The target is nucleoid-associated protein CBO0032/CLC_0052: MARGGFPNMGGANMNNLMKQAQKLQQDMEKMQGEMEKKEFSATVGGGAVTAVANGKKQIVDIKIEPEVVDEDDIEMLEDLIMSACNEALKKAEEDTSSEVKRLTGGMNLPGMF

The starting design is a 71-residue minibinder: SEEAEQIRQFLAYVRSLMSQQMRMMQSLMSQGADDEEGREMMEEMMDYLEKLQEIEGQLEEMLEEVEAAAS

Computed backbone of the complex, before any changes:
């Protein structure tokens, strides 16, 4: 065999392959963090309330215009906040999932499943 | 053999990373960002998966060679 030494055992020895796999694991963990940090915002009430959700489906920010804060009608403010939060969370789930699936559906995913 | 068992352990590790990557790709698809950032993330995840598949293939070849040599 012209490929003596380590070539058929992977031109890269087992230690090199393990280092590659560990590096990929680190990159995957970094990517997961980036994915979880993506933000989705929604504004309701003509600008009265804005809510921001992240990729972990947590509300990370709420901005309330002071003019809509009325101590005699807190129920309206609560409704606006719930509406903004729900809309932001909806964006985090439904927005481009069909488009991303279309893009990845054209690729050959591994048959390991 | 001890060498074959080590390779099998590496294969199990790599295959667990591939499963994890598939779950991350599914999660990104369900989030479905409307922007270029989501597309770029998916492309990077596909690249990571391809690289893991290449490592898996090389480990499988090494295992076959070690087992053939042990017979």
């Amino acid at each position: 065999m012209a490929r003596g030494g380590f070539p058929n055992m992977g031109g890269a020895n087992m230690n090199n392959l393990m280092k590659q796999a560990q590096k990929l694991q680190q990159d995957m963990e970094k990517m997961q963090g980036e994915m979880e940090k993506k933000e989705f915002s929604a504004t309701v009430g003509g600008g009265a309330v804005t809510a921001v959700a992240n990729g972990k489906k947590q509300i990370v920010d709420i901005k309330i215009e002071p003019e809509v804060v009325d101590e005699d009608d807190i129920e309206m403010l609560e409704d606006l906040i719930m509406s903004a939060c729900n809309e932001a969370l909806k964006k985090a789930e439904e927005d481009t999932s069909s488009e991303v699936k279309r893009l990845t559906g054209g690729m050959n995913l591994p048959g390991m499943f | 053999s001890e060498e074959a068992e080590q390779i099998r352990q590496f294969l199990a590790y790599v295959r667990s990373l591939m499963s994890q990557q598939m779950r991350m790709m599914q999660s990104l698809m369900s989030q479905g960002a409307d922007d270029e950032e989501g597309r770029e993330m998916m492309e990077e995840m596909m690249d990571y998966l391809e690289k893991l598949q290449e490592i898996e293939g090389q480990l499988e070849e090494m295992l076959e060679e070690v087992e053939a040599a042990a017979s």

The binder's two helices lie along a methionine-rich helical stretch of the target, from M14 to M35, and also reach target K38, V100, M107 and P110. All structures here are computed, and every outcome rests on a model's assessment of the interface, not on measurement. Each round edits the parent, the best binder so far.

Round 1 makes M41S/M42R/L59R. Binder M41 rests against target M31, E34, M35 and K38, binder L59 meets target L17, and binder M42 has no stable contact. Judge the variant: does binding drop?

Prediction: Yes, it drops, and the parent stays. The new S41 and R59 only graze target K38 and L17 respectively, and R42 remains free. The pose shifts, and binder Y13 loses its hydrogen bond to target Q25. Lost hydrophobic packing is a likely cause.

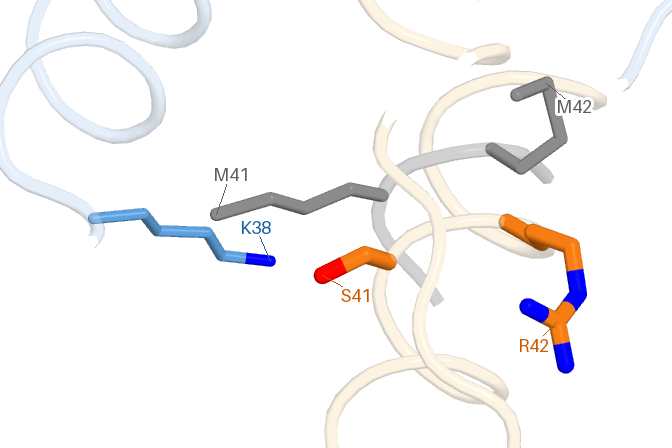
M41S and M42R near target K38, with old side chains gray, new ones orange and target residues blue. Only one of the repeated predictions is pictured each time, with dashes for its possible hydrogen bonds; the discussion ignores those that don't recur across predictions.

Round 2 makes G32S/E37H/L59R. Binder G32 has no regular partner, while E37 touches target K38 and binder L59 touches target L17. Do these edits hurt binding?

Prediction: Yes, badly. The variant cannot be placed reliably, so its contacts are unknown. Both rounds containing L59R lose, which casts suspicion on a charge beside target L17 without isolating it.

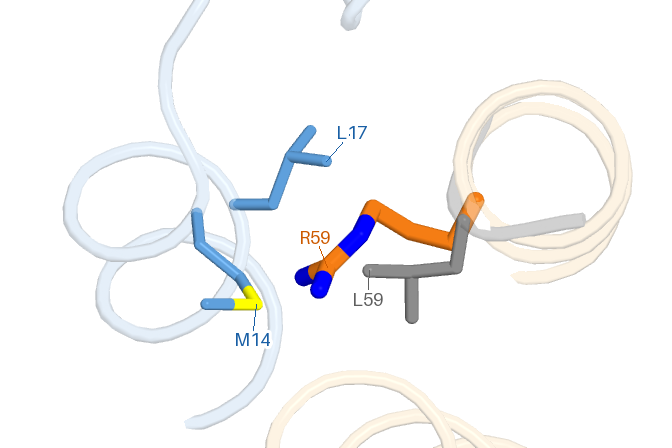
L59R, overlaid on the parent's pose, with target M14 and L17.

Round 3 makes M18V/Q31Y/G32S. Binder M18 brushes target M112, binder Q31 skims target M35, G55, K91, A92 and E93, and binder G32 is free. Is binding unchanged?

Prediction: Yes, essentially, so the parent is kept. The tyrosine lies against target K38 and F40 and hydrogen-bonds to the target M35 backbone, while the valine and serine find no partner. The added contacts bring no evident benefit.

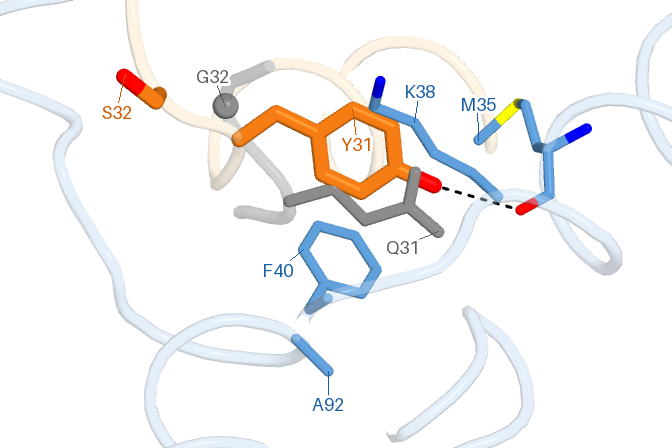
Q31Y and G32S with target M35, K38, F40 and A92.

Round 4 makes S30K/E37Y/I55N. Binder S30 grazes target A92, E93 and E94, binder E37 meets target K38, and binder I55 nestles among target L17, Q20 and A21. Would you call this a gain or a loss?

Prediction: Seemingly a large loss, with no dependable pose. Polar asparagine may suit the largely hydrophobic patch poorly, though both large losses so far also replace binder E37.

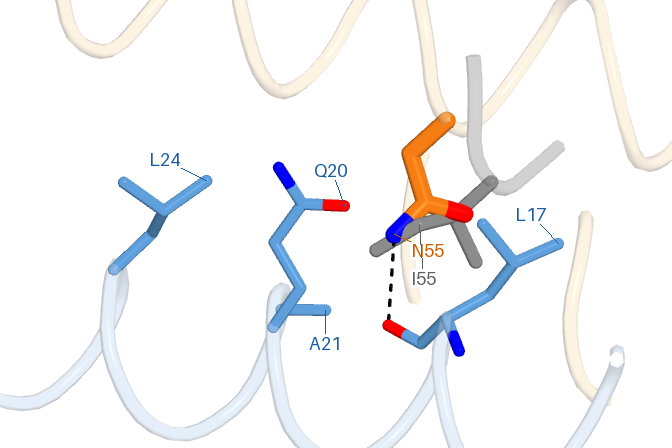
I55N with target L17, Q20, A21 and L24.

Round 5 makes I7Y/M24R/S30G. Binder I7 touches target M14, binder M24 lies across target M28, M31 and Q32, and binder S30 skims target A92 to E94. Would the variant outcompete the parent?

Prediction: Plausibly not; they look evenly matched. The tyrosine keeps target M14, the arginine gives up target M31 but hydrogen-bonds to Q32, and the glycine forms a backbone hydrogen bond with target E94. Gains and losses may cancel.

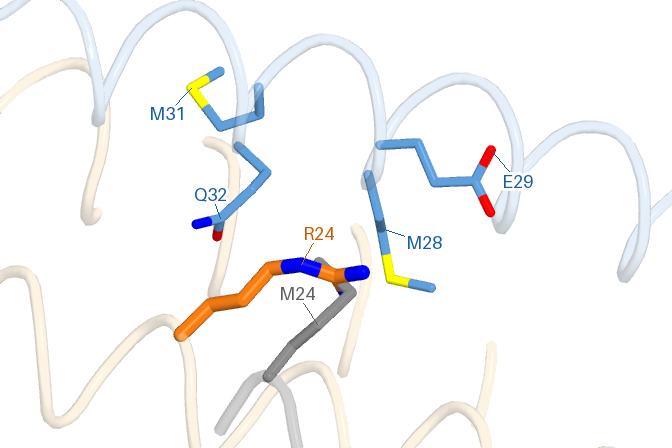
M24R with target M28, E29, M31 and Q32.

Round 6 makes V14L/E44K/I55V. Binder V14 grazes target A21, binder E44 touches target M31 near the like-charged E34, and binder I55 covers target L17, Q20 and A21. What is the net effect on binding?

Prediction: A net loss. The leucine and lysine keep the old packing partners, but the shorter valine misses target A21, and binder M41 loses target M35. Poorer packing may outweigh any relief of charge repulsion.

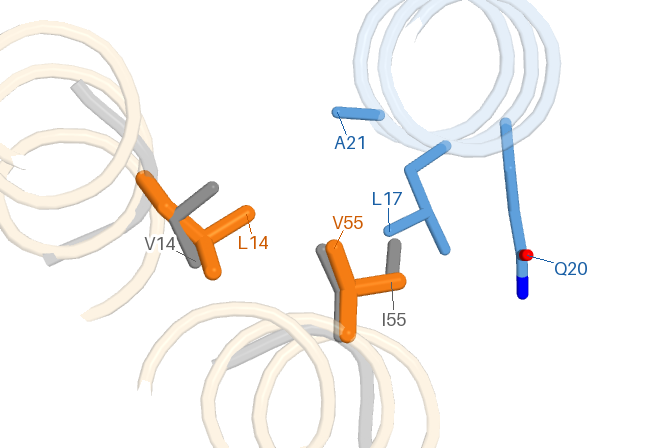
I55V and V14L with target L17, Q20 and A21.

Round 7 makes I7K/S19A/A33V. Binder I7 contacts target M14, binder S19 is unengaged, and binder A33 brushes target K38 and F40. Judge this variant: does binding fall?

Prediction: No, it holds steady. The lysine still meets target M14, probably through its hydrocarbon stem. The alanine picks up target M112, while the valine makes no lasting contact.

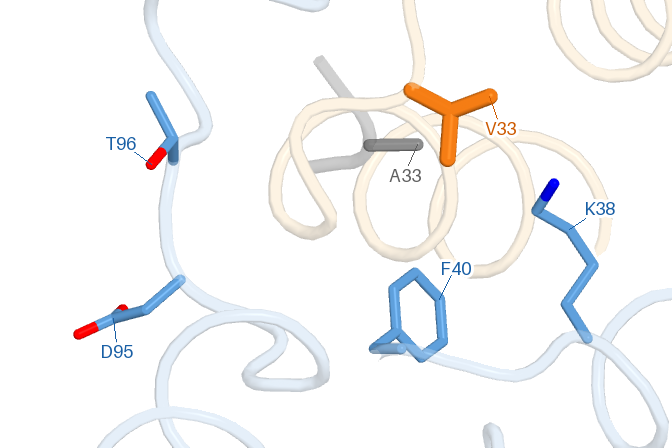
A33V with target K38, F40, D95 and T96.

Round 8 makes S27T/Q31W/Y48I. Binder S27 and Q31 just reach target M35, the glutamine also skimming target G55 and K91 to E93. Binder Y48 sits on target L24, D27 and M28. Do these edits hurt binding?

Prediction: No, they help, and this variant becomes the parent. The tryptophan settles among target M35, K38, F40, G55 and A92, hydrogen-bonding to the A92 backbone. The threonine presses on target M35, and the isoleucine keeps the tyrosine's partners. The large ring plausibly fills a hollow, but this round alone cannot assign credit.

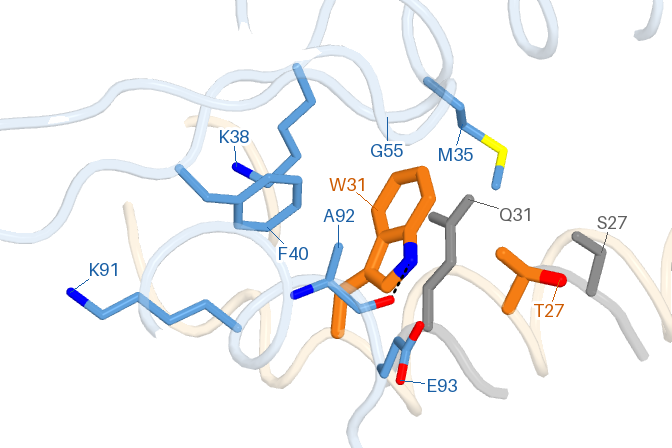
Q31W and S27T with target M35, K38, F40, G55 and A92.

Round 9 makes F10Y/M46W/I48Y. Binder F10 covers target M14, L17, M18 and A21, binder M46 grazes target L103, and binder I48 meets target L24, D27 and M28. Does binding stay the same?

Prediction: Yes, about the same. Binder Y10 loses target L17 and A21, binder W46 reaches target M107, and binder Y48 adds target M31. Restoring that tyrosine at no net cost suggests Y48I was not the main source of the earlier gain.

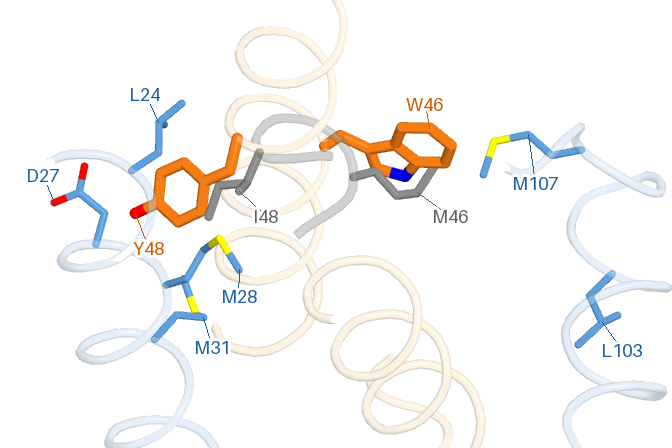
I48Y and M46W with target L24, D27, M28, M31, L103 and M107.

Round 10 makes Y13F/V14M/L17I. Binder Y13 touches target M18 and hydrogen-bonds to target Q25, binder V14 brushes target A21, and binder L17 meets target Q25 and M28. In your view, is this a gain or a loss?

Prediction: Seemingly neither. The phenylalanine touches only target Q25, without the hydrogen bond, the methionine still grazes target A21, and the isoleucine keeps only target M28. The tyrosine's hydroxyl appears dispensable here.

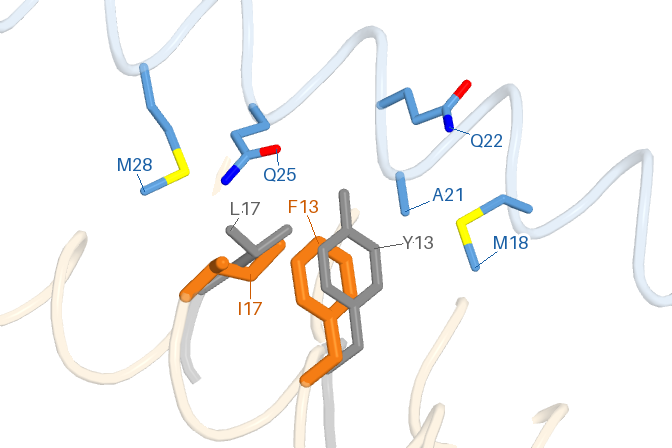
Y13F and L17I with target M18, A21, Q25 and M28.

Round 11 makes I7Y alone, where binder I7 leans on target M14. Would this variant outcompete the parent?

Prediction: Plausibly not; the two look level. Tyrosine retains that contact, as lysine did, so this position near the binder's end seems to accept varied side chains.

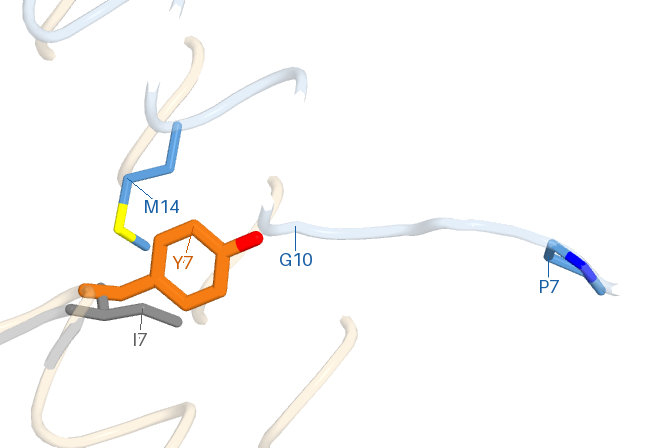
I7Y with target P7, G10 and M14.

Round 12 makes W31Q. Binder W31 contacts target M35, K38, F40, G55 and A92. What is the net effect of altering the parent this way?

Prediction: A net loss in binding. Glutamine keeps only target F40 and A92 and lacks the backbone hydrogen bond. This single edit isolates a contribution from tryptophan, probably through its broad packing surface.

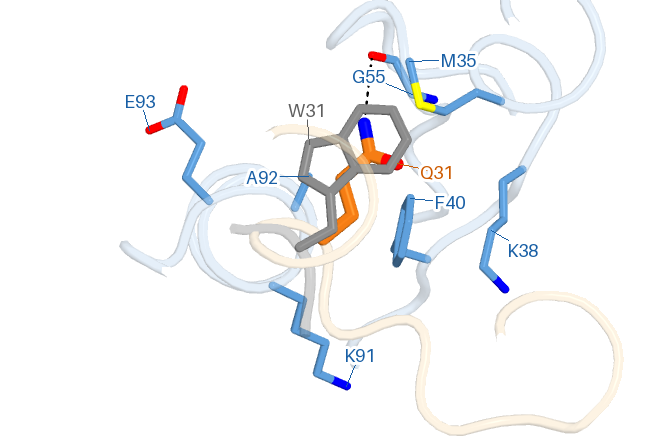
W31Q with target M35, K38, F40, G55 and A92.

Round 13 makes Q6L. Binder Q6 has no consistent contact with the target. Judge the variant: does binding drop?

Prediction: No, it holds steady. Leucine finds no partner either, so the added hydrophobic surface presumably goes unused.

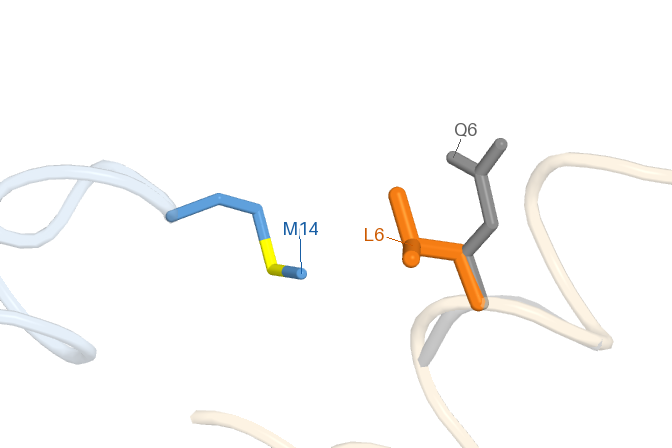
Q6L with target M14.

Round 14 makes M22L/S30H/W31Y. Binder M22 touches target M112, binder S30 meets target E94 and D95, and binder W31 occupies the hollow around target F40. Do these edits hurt binding?

Prediction: Yes, they hurt. The leucine adds target L109, and the histidine moves to target K90, K91 and A92. The tyrosine hydrogen-bonds to the backbone of target N54 and K57 but leaves target M35, K38 and A92. New polar bonds seemingly fail to replace tryptophan's fit, although the other edits may share the blame.

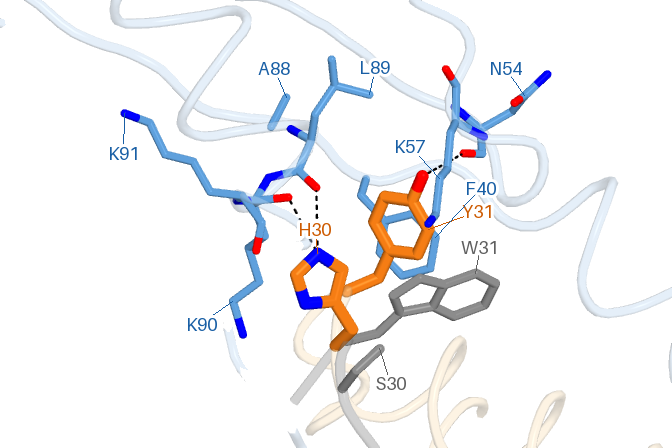
W31Y and S30H with target F40, N54, K57, K90 and K91.

Round 15 makes F10W/Y13F/M29R. Binder F10 covers target M14, L17, M18 and A21, binder Y13 meets target M18 and Q25, and binder M29 lies on target E99, V100 and L103. Is binding left unchanged?

Prediction: Yes, roughly. The tryptophan keeps target M14 and M18, the phenylalanine keeps target Q25, and the arginine disengages. Binder D35 and E37 also lose their salt bridges to target K38. The contacts do not explain why this costs so little.

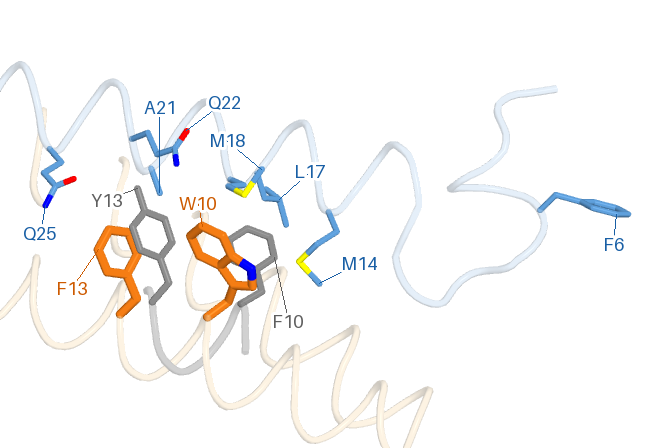
F10W and Y13F with target M14, L17, M18, A21 and Q25.

Round 16 makes Q21A. Binder Q21 rests against target M28. Would you expect a gain or a loss?

Prediction: Seemingly a gain, and the variant becomes the parent. Alanine still touches target M28. Binder M24, L28 and M29 gain contacts with target M28, M35 and T104 respectively, while some others lapse, including binder L17 with target M28. Removing a longer polar side chain may let the helix seat better.

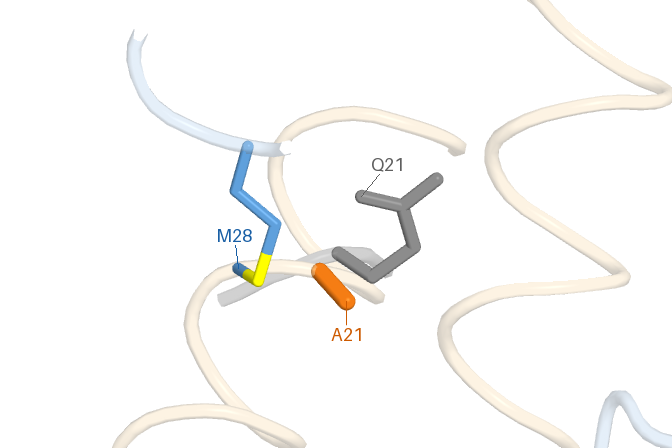
Q21A with target M28.

Round 17 makes W31Q in the new parent, where binder W31 still contacts target M35, K38, F40, G55 and A92. Would the variant outcompete this parent?

Prediction: No, plausibly it would lose. Glutamine again touches only target F40 and A92, but this time keeps the hydrogen bond to the A92 backbone. Losing with or without that bond points to packing as tryptophan's likely advantage.

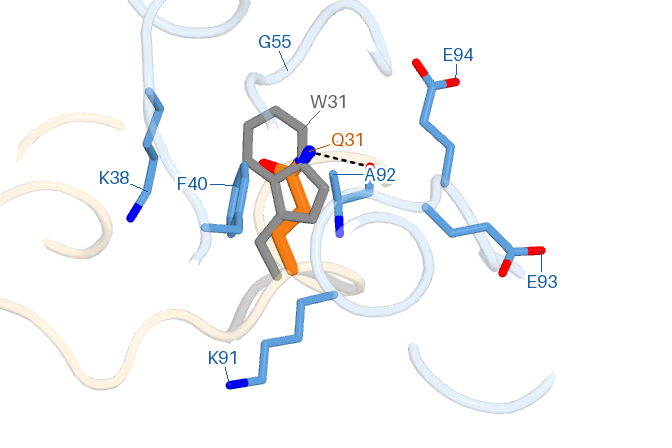
W31Q with target K38, F40, G55 and A92.

The best design comes from round 16, carries Q21A/S27T/Q31W/Y48I and is predicted to bind far better than the start: SEEAEQIRQFLAYVRSLMSQAMRMMQTLMSWGADDEEGREMMEEMMDILEKLQEIEGQLEEMLEEVEAAAS

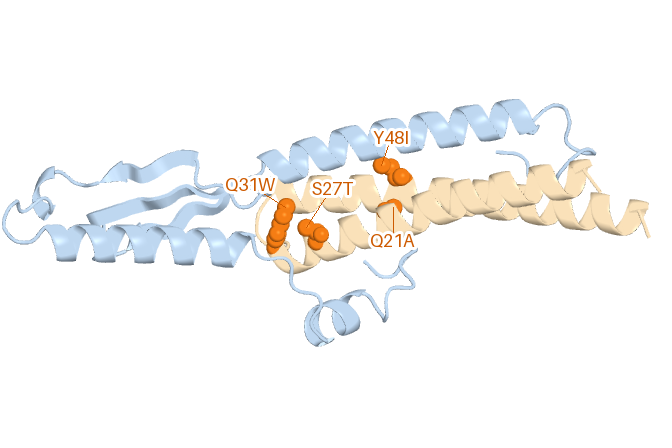
The final complex, with the target pale blue, the binder pale orange and side chains that differ from the start as orange spheres.

Against this target, the predictions favor a long hydrophobic face with bulk in specific places. The best-supported choices are tryptophan at binder position 31, among target M35, K38, F40, G55 and A92, and small alanine at binder position 21, against target M28. Combined edits more tentatively favor keeping binder M41 against target M31 and M35, binder I55 and L59 against target L17, and acidic binder E37 near target K38, although its salt bridge seems expendable.

The predictions leave room for varied side chains at binder position 7, other aromatics at 10 and 13, and isoleucine or tyrosine at 48. They disfavor glutamine at 31 and give no support to tyrosine as a substitute. With less certainty, they also disfavor serine at 41, a shorter or polar residue at 55, and arginine at 59.